# Reading a nanobody interface on an SF4 helicase domain-containing protein

The surface this nanobody covers is a patch of short strands and loops, with a pair of prolines in the middle and polar and charged side chains around them. It belongs to an SF4 helicase domain-containing protein from an unclassified Sporosarcina, and the sequence may be just one domain.

Target sequence: MGKSTYLQQKTLADALGANVYLALYRNSPGDDDEGDEVADYTRLPVTFTTPARKKALMMCENSNIVTFPPKSGGYGTITHVGLRDAEVGGNLLYYAQLKRAIRSTNDKTAVEFLAGELKVSED

Starting nanobody: QVQLQESGGGLVQAGGSLRLSCVASGRTDGIAFTVWFRQAPGKERKFVAAIAGVYTDYAESVKGRFTISRDNAKNTVHLQMNSLKPEDTAVYYCHSYDEIIRRDYWGKGTQVTVSS

Modelled complex:
Amino acid sequence: MGKSTYLQQKTLADALGANVYLALYRNSPGDDDEGDEVADYTRLPVTFTTPARKKALMMCENSNIVTFPPKSGGYGTITHVGLRDAEVGGNLLYYAQLKRAIRSTNDKTAVEFLAGELKVSED
Amino acid sequence: QVQLQESGGGLVQAGGSLRLSCVASGRTDGIAFTVWFRQAPGKERKFVAAIAGVYTDYAESVKGRFTISRDNAKNTVHLQMNSLKPEDTAVYYCHSYDEIIRRDYWGKGTQVTVSS
């Protein structure tokens, strides 16, 4: 069964339209949400553009900068990110491996994602 | 452009309290976080506490004794320091990051001296 353009857009809008938080992982959460999330930090809110077709995919991307502050002990080596529906607990919505792992081993620098760096698609 | 000014330092006996303030002036709407660092003579600058929105974080050596908070109406971040120890003696610096123009700002520091 195929998925209509309407449903592709609705799926993204329903999942990412409100109450989305960016989470950091040291390994993949996977489909079953079993990753090694960074400890003793807070997930940060992230907002997304209105879903639109780009090159045959229904897509949206983060519309805000997300800046994780310097942290006591650092964040470790971050290999994946996840989009979650709550600041604490909640459900994993989308996840991805970073193109390059981020090494955060000191307490003097932030971890930052610029607007447009987090892209989500439905087909 | 942001300017940061610390205040509230001074001399206090061990067990006492001080409240530091970091007042931000200029264009502050892009500030993503503020961090207090401290530096003892001849030592590296050390993380003390951070605040970003409602999120706070503390160095282990100050947990339970120090509290970081923000007064958005006055563009001021406070560091309430209780149960002070001689080991807390240092110059305390505030640091803010503007995520929009991607710039760091530092205050000039305020001296805290804790006598035994």
């Amino acid at each position: 069964m195929g998925k209509s353009t309407y449903l592709q857009q609705k799926t993204l809008a329903d999942a990412l339209g409100a109450n989305v938080y960016l989470a950091l992982y040291r390994n993949s959460p996977g489909d079953d949400d079993e990753g090694d999330e960074v400890a003793d930090y807070t997930r940060l809110p992230v907002t997304f553009t209105t879903p639109a077709r780009k090159k045959a995919l229904m897509m949206c991307e983060n519309s805000n900068i997300v800046t994780f502050p310097p942290k006591s002990g650092g964040y470790g080596t971050i290999t994946h990110v996840g989009l979650r529906d709550a600041e604490v607990g909640g459900n994993l919505l989308y996840y991805a491996q970073l193109k390059r792992a981020i090494r955060s081993t000191n307490d003097k620098t932030a971890v930052e994602f610029l607007a447009g760096e987090l892209k989500v698609s439905e087909d | 452009q942001v300017q940061l000014q610390e205040s509230g330092g001074g001399l206090v006996q061990a067990g006492g309290s001080l409240r530091l303030s970091c007042v931000a002036s200029g264009r502050t709407d892009g500030i993503a976080f503020t961090v207090w660092f401290r530096q003892a003579p001849g030592k590296e600058r050390k993380f003390v506490a951070a605040i970003a929105g409602v999120y706070t974080d503390y160095a282990e050596s100050v947990k339970g004794r120090f509290t970081i908070s923000r007064d958005n109406a006055k563009n001021t971040v406070h560091l309430q320091m209780n149960s002070l120890k001689p080991e807390d003696t240092a110059v305390y610096y505030c640091h803010s990051y503007d995520e929009i123009i991607r710039r760091d700002y530092w205050g000039k520091g305020t001296q805290v001296t804790v006598s035994s």

Numbering runs sequentially along each chain, without an antibody scheme. Every structure and outcome here is computed, and none is measured.

The target's Pro69 and Pro70 lie between strand residues Thr67 and Glu112 and loop residues including Tyr41, Thr42 and Ser72. All mutations are in the nanobody. Each variant is compared with the parent sequence, the best design so far, and its mutations carry forward only if it does better.

## 1. Positions 33 and 100

What happens with arginine in place of both Phe33 and Ile100? Phe33, in CDR1, lies against the target's Thr67, Pro69, Pro70 and Ala110, while Ile100, in CDR3, grazes its Ile65.

The variant badly underperforms in silico, and no reliable binding arrangement emerges. A charge probably suits the largely nonpolar proline patch poorly, though either mutation could be responsible.

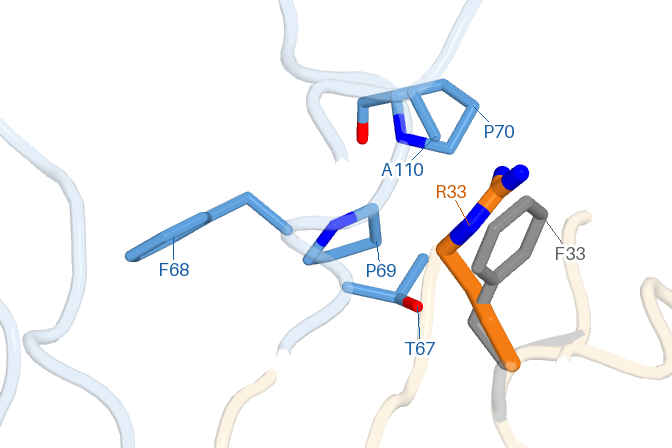
Arginine in place of Phe33, overlaid on the parent's pose near target Thr67, Pro69 and Pro70, with the old side chain gray, the new one orange and target residues blue. Only one of the repeated predictions is pictured each time, with dashes for its possible hydrogen bonds; the discussion ignores those that don't recur across predictions.

## 2. Positions 50 and 55

How does CDR2 take serine in place of Ala50 and phenylalanine in place of Tyr55? Ala50 skims the target's Pro70, and Tyr55 rests against its Tyr41, Thr42 and Pro69.

The modelled interface deteriorates sharply, leaving the nanobody's position uncertain. One hydroxyl is added and another removed, and the contacts do not reveal which matters.

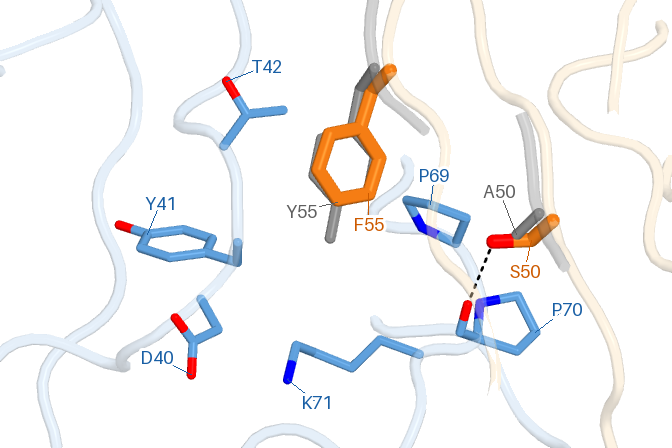
Phenylalanine in place of Tyr55 and serine in place of Ala50, near target Tyr41, Thr42 and Pro70.

## 3. Positions 33 and 102

What about methionine in place of Phe33 and phenylalanine in place of Arg102? Phe33 covers the target's prolines, and Arg102, in CDR3, forms a salt bridge with its Glu112 and touches its Leu114.

This pair underperforms by a wide margin in silico, with no dependable pose. Methionine lacks a flat ring and phenylalanine cannot form a salt bridge, so both are plausible causes.

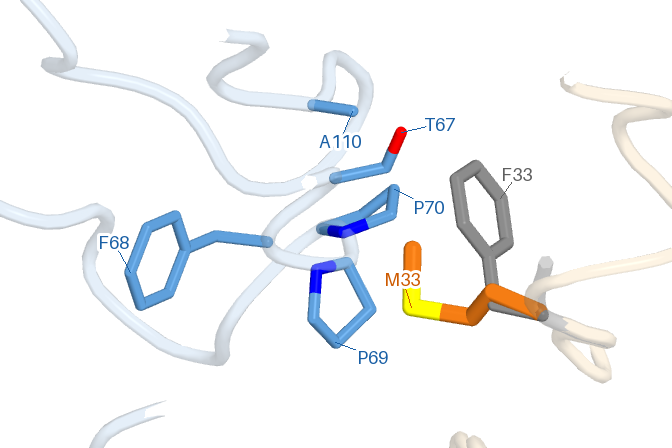
Methionine in place of Phe33, overlaid on the parent's pose near target Pro69, Pro70 and Ala110.

## 4. Positions 33 and 99

What follows from tyrosine in place of Phe33 and glutamine in place of Glu99? Phe33 sits on the proline patch, while Glu99, in CDR3, touches the target's Ile65 and hydrogen-bonds to its Thr67.

The modelled interface improves, and this variant becomes the parent sequence. Both new residues keep the old contacts, so these do not explain the gain. Removing a negative charge near the target's Glu112 may help, as may the added hydroxyl.

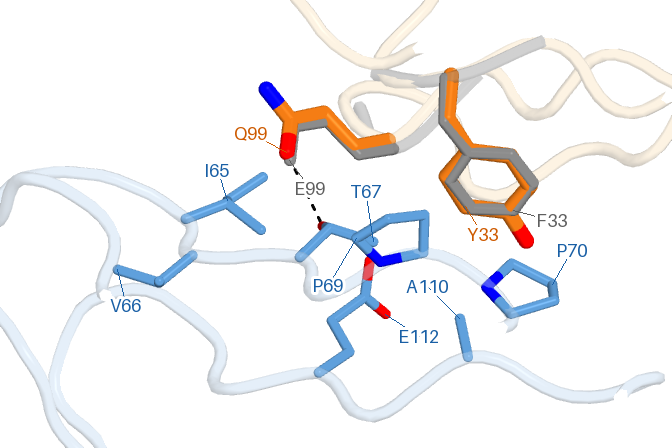
Tyrosine in place of Phe33 and glutamine in place of Glu99, near target Ile65, Thr67 and Pro69.

## 5. Positions 55 and 58

How does tryptophan in place of Tyr55 fare, alongside histidine in place of Tyr58? Tyr55 meets the target's Tyr41, Thr42 and Pro69, whereas Tyr58, also in CDR2, only brushes its Ser72.

The variant outperforms the parent in silico and takes over that role. Trp55 keeps those partners and adds the target's Lys71, while His58 stays peripheral. The broader ring may cover more of these loops, though the mutations are not tested separately.

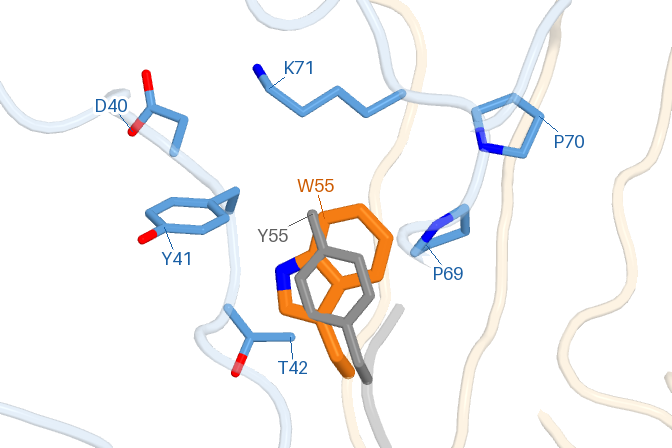
Tryptophan in place of Tyr55, near target Tyr41, Thr42, Pro69 and Lys71.

## 6. Positions 55 and 58

And with glycine in place of Trp55 and tyrosine in place of His58? Trp55 spans the target's Tyr41, Thr42, Pro69 and Lys71, and His58 skims its Ser72.

Here the modelled interface deteriorates severely. Gly55 retains only a faint contact with Thr42, and Tyr58 grazes Ser72 as before. The missing ring is the likelier cause.

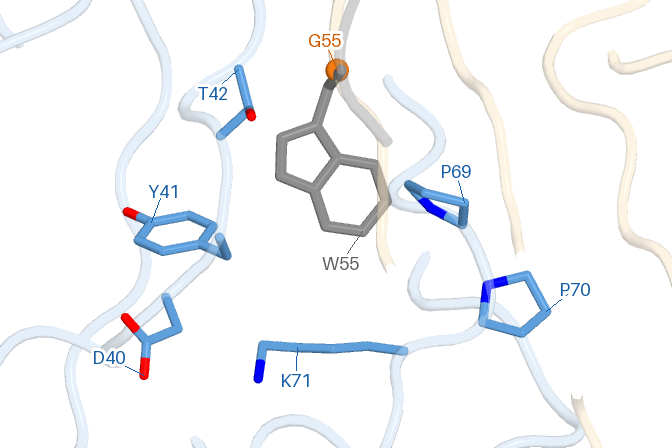
Glycine in place of Trp55, near target Tyr41, Thr42, Pro69 and Lys71.

## 7. Positions 33 and 59

What comes of arginine in place of Tyr33 and serine in place of Ala59? Tyr33 covers the target's prolines, while Ala59, in CDR2, just reaches its Ser72.

In silico the variant falls far below the parent and finds no convincing pose. Arginine at 33 again accompanies a large loss, suggesting that it substitutes poorly for a ring.

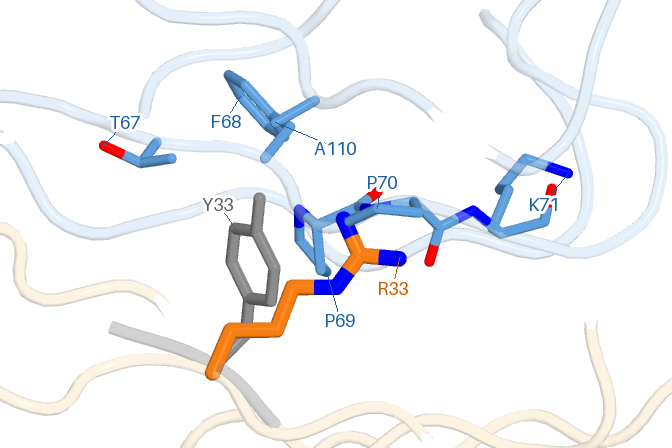
Arginine in place of Tyr33, overlaid on the parent's pose near target Thr67, Pro69 and Pro70.

## 8. Positions 33 and 99

What would you expect from phenylalanine in place of Tyr33 and tyrosine in place of Gln99? Tyr33 lies on the proline patch, and Gln99 contacts the target's Ile65 and hydrogen-bonds to its Thr67.

The variant underperforms heavily in silico and cannot be placed reliably. Phe33 gives a defined pose in the starting design, so suspicion falls on Tyr99, which may be too bulky to preserve the hydrogen bond. The lost hydroxyl could also contribute.

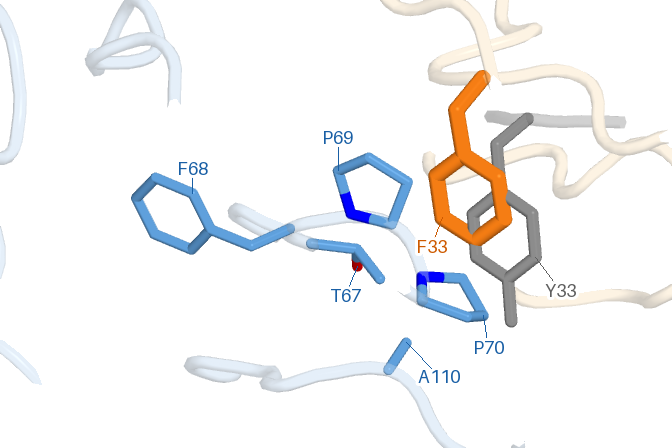
Phenylalanine in place of Tyr33, near target Thr67, Pro69, Pro70 and Ala110.

## 9. Positions 33 and 99

What if tyrosine in place of Gln99 comes with alanine in place of Tyr33? Both parent residues contact the target's Thr67, with Gln99 extending to Ile65 and Tyr33 to the prolines.

Again the modelled interface deteriorates greatly, with no trustworthy pose. Alanine probably leaves the prolines uncovered, adding to any difficulty at 99.

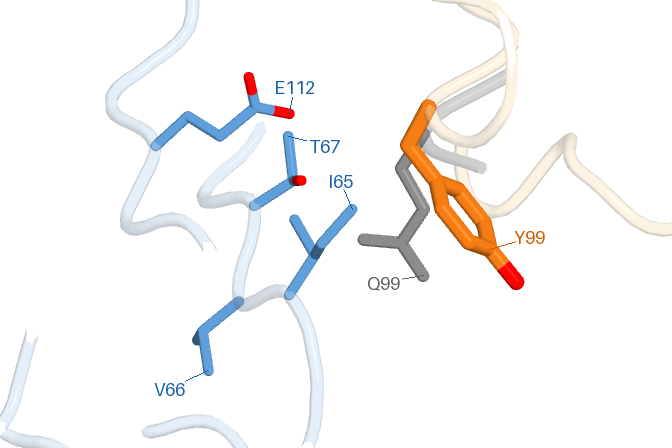
Tyrosine in place of Gln99, overlaid on the parent's pose near target Ile65, Thr67 and Glu112.

## 10. Positions 55 and 100

Where does asparagine in place of Trp55 lead, with tyrosine in place of Ile100? Trp55 bridges the target's Tyr41 and Pro69 loops, and Ile100 brushes its Ile65.

The result is a large drop in silico. Tyr100 makes fuller contact with Ile65, but Asn55 reaches only Thr42. The gain at the edge apparently cannot offset the lost ring.

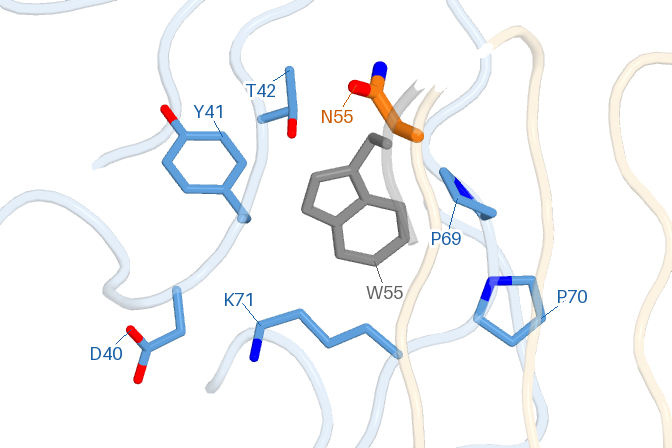
Asparagine in place of Trp55, near target Tyr41, Thr42 and Pro69.

## 11. Positions 57 and 102

How about glycine in place of Asp57 and phenylalanine in place of Arg102? Asp57, in CDR2, touches the target's Lys71 and hydrogen-bonds to its Ser72 backbone, while Arg102 pairs with its Glu112.

This variant strongly underperforms in silico, and its placement is unresolved. Neither new side chain can supply the old polar interaction, which probably costs anchors at both ends of the site.

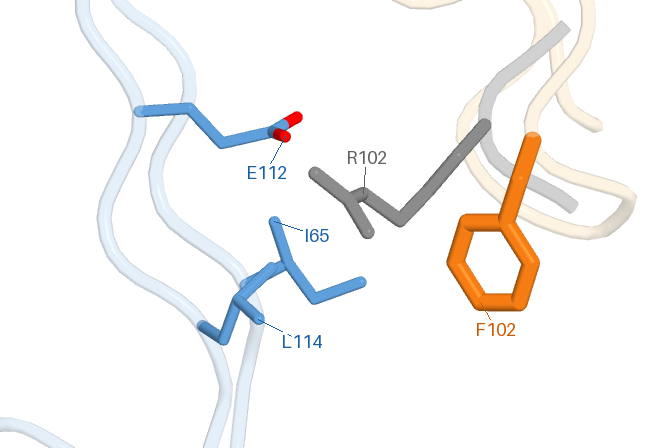
Phenylalanine in place of Arg102, overlaid on the parent's pose near target Glu112 and Leu114.

## 12. Positions 55 and 57

What do serine in place of Trp55 and threonine in place of Asp57 do? Both parent residues contact the target's Lys71, with Trp55 also covering Pro69 and Asp57 bonding to Ser72.

The modelled interface deteriorates substantially. Ser55 keeps only Thr42, and Thr57 loses the hydrogen bond, instead skimming the target's Asp40, Tyr41 and Thr42.

Elsewhere, the nanobody's Phe47 gains a backbone hydrogen bond to Asp107 and its Ala50 meets Pro69, while its Phe37 leaves Lys108. The binder seems to shift without recovering what CDR2 loses.

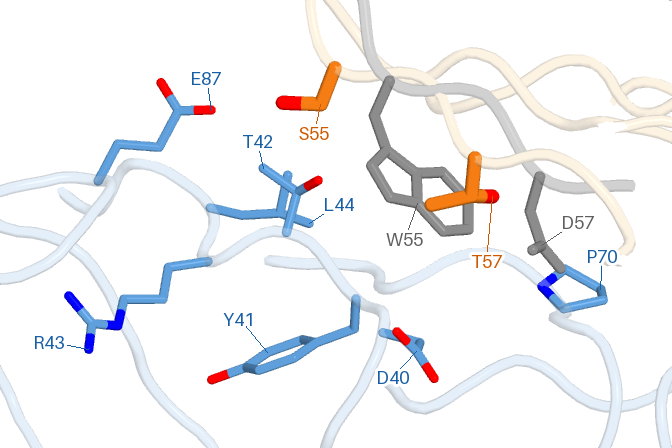
Serine in place of Trp55 and threonine in place of Asp57, near target Asp40, Tyr41 and Thr42.

## 13. Positions 58 and 97

What results from tyrosine in place of His58 and arginine in place of Tyr97? His58 grazes the target's Ser72, while Tyr97, in CDR3, rests against its Thr67 and hydrogen-bonds to its Glu112.

The variant roughly matches the parent in silico and is not carried forward. Arg97 gives up Thr67 but forms a salt bridge with Glu112, plausibly an even trade. Tyr58 stays marginal, which supports the inference that position 55 drives variants 5 and 6.

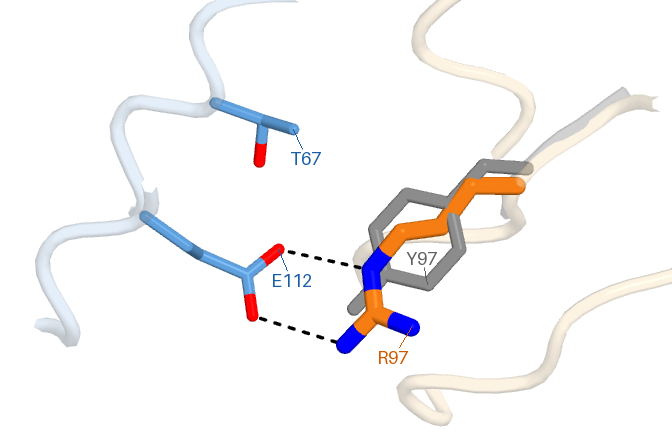
Arginine in place of Tyr97, near target Thr67 and Glu112.

## 14. Positions 33 and 55

What about phenylalanine in place of Tyr33 with asparagine in place of Trp55? Both parent rings contact the target's Pro69.

The variant underperforms drastically in silico, without a credible pose. Asn55 loses most of that position's contacts in variant 10 and may do so here, though Phe33 could share the blame.

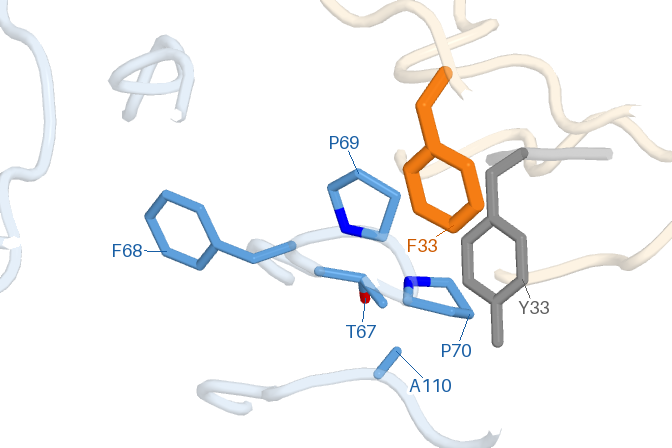
Phenylalanine in place of Tyr33, near target Thr67, Pro69 and Pro70.

## 15. Positions 55 and 57

How does the site respond to arginine in place of Trp55 and glutamate in place of Asp57? Trp55 covers the target's Tyr41, Thr42, Pro69 and Lys71, and Asp57 holds its Ser72 backbone.

A steep deterioration of the modelled interface follows. Arg55 keeps Thr42 and forms a salt bridge with the target's Glu87, while Glu57 touches Lys71 but loses Ser72. The nanobody's Phe47 gains a backbone hydrogen bond to Asp107, and its Ala52 leaves Pro69.

New polar contacts evidently do not compensate, and glutamate may be too long for aspartate's job.

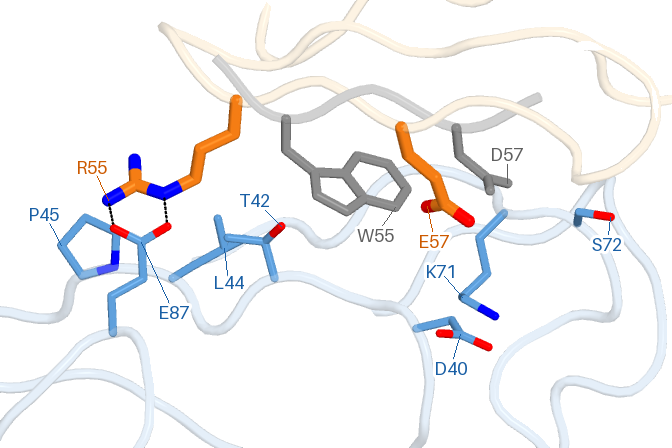
Arginine in place of Trp55 and glutamate in place of Asp57, near target Thr42, Lys71 and Glu87.

## 16. Positions 33 and 100

What is the effect of phenylalanine in place of Tyr33 and valine in place of Ile100? Tyr33 contacts the target's Thr67, Pro69, Pro70 and Ala110, and Ile100 skims its Ile65.

The variant underperforms by a long way in silico. Both replacements keep the same contacts, which leaves the drop unexplained. The hydroxyl at 33 may matter, but valine cannot be ruled out.

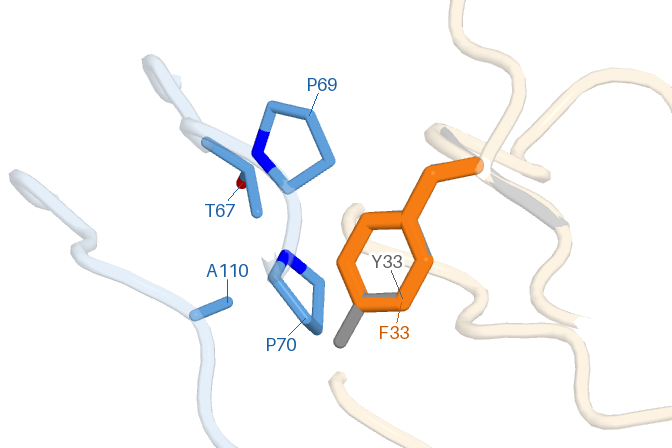
Phenylalanine in place of Tyr33, near target Thr67, Pro69, Pro70 and Ala110.

## 17. Positions 32 and 57

What happens with serine in place of Ala32 and glutamine in place of Asp57? Ala32, in CDR1, brushes the target's Thr67, while Asp57 meets its Lys71 and Ser72.

The modelled interface deteriorates greatly, and no firm pose remains. Glutamine is longer and uncharged, so it may miss the backbone hydrogen bond, though serine's part is unknown.

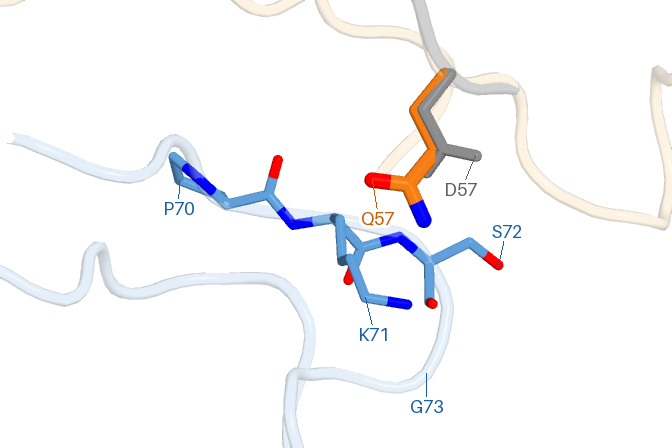
Glutamine in place of Asp57, overlaid on the parent's pose near target Lys71 and Ser72.

## What the target asks of a binder

The best design is variant 5, carrying Tyr33, Trp55, His58 and Gln99. It far outperforms the starting nanobody in silico, and its interface is predicted with confidence.

Final sequence: QVQLQESGGGLVQAGGSLRLSCVASGRTDGIAYTVWFRQAPGKERKFVAAIAGVWTDHAESVKGRFTISRDNAKNTVHLQMNSLKPEDTAVYYCHSYDQIIRRDYWGKGTQVTVSS

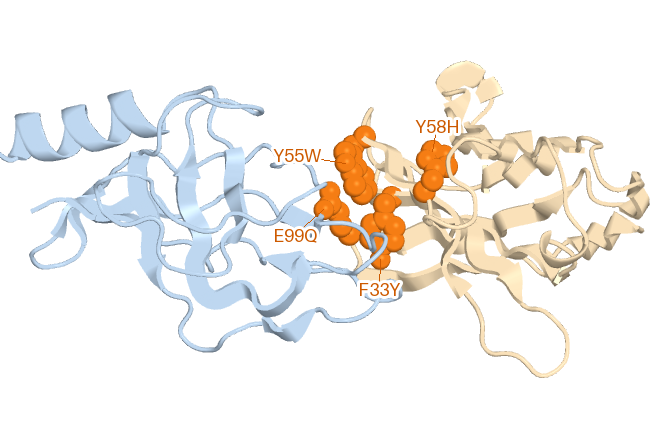
The final complex, with the target pale blue, the nanobody pale orange and side chains that differ from the start as orange spheres.

Because the mutations come in pairs, each positional preference is an inference. The predictions favor large rings around the target's prolines: tyrosine at nanobody position 33 and tryptophan at 55. The nanobody's Val35 and Ala52 fill in beside them, while its framework residues Phe37, Arg45 and Phe47 engage the target loop containing Asp107 and Lys108.

Around that core, the predictions favor a short aspartate at 57 for the target's Ser72 backbone, glutamine at 99 for its Thr67, and arginine at 102 for its Glu112. Position 97 appears to accept tyrosine or arginine as another partner for Glu112, and position 58 seems to matter little.

They disfavor small or charged residues at 33 and 55, and even phenylalanine there appears to fall short of the preferred rings. They also argue against replacing Asp57 or putting a ring at 99 or 102.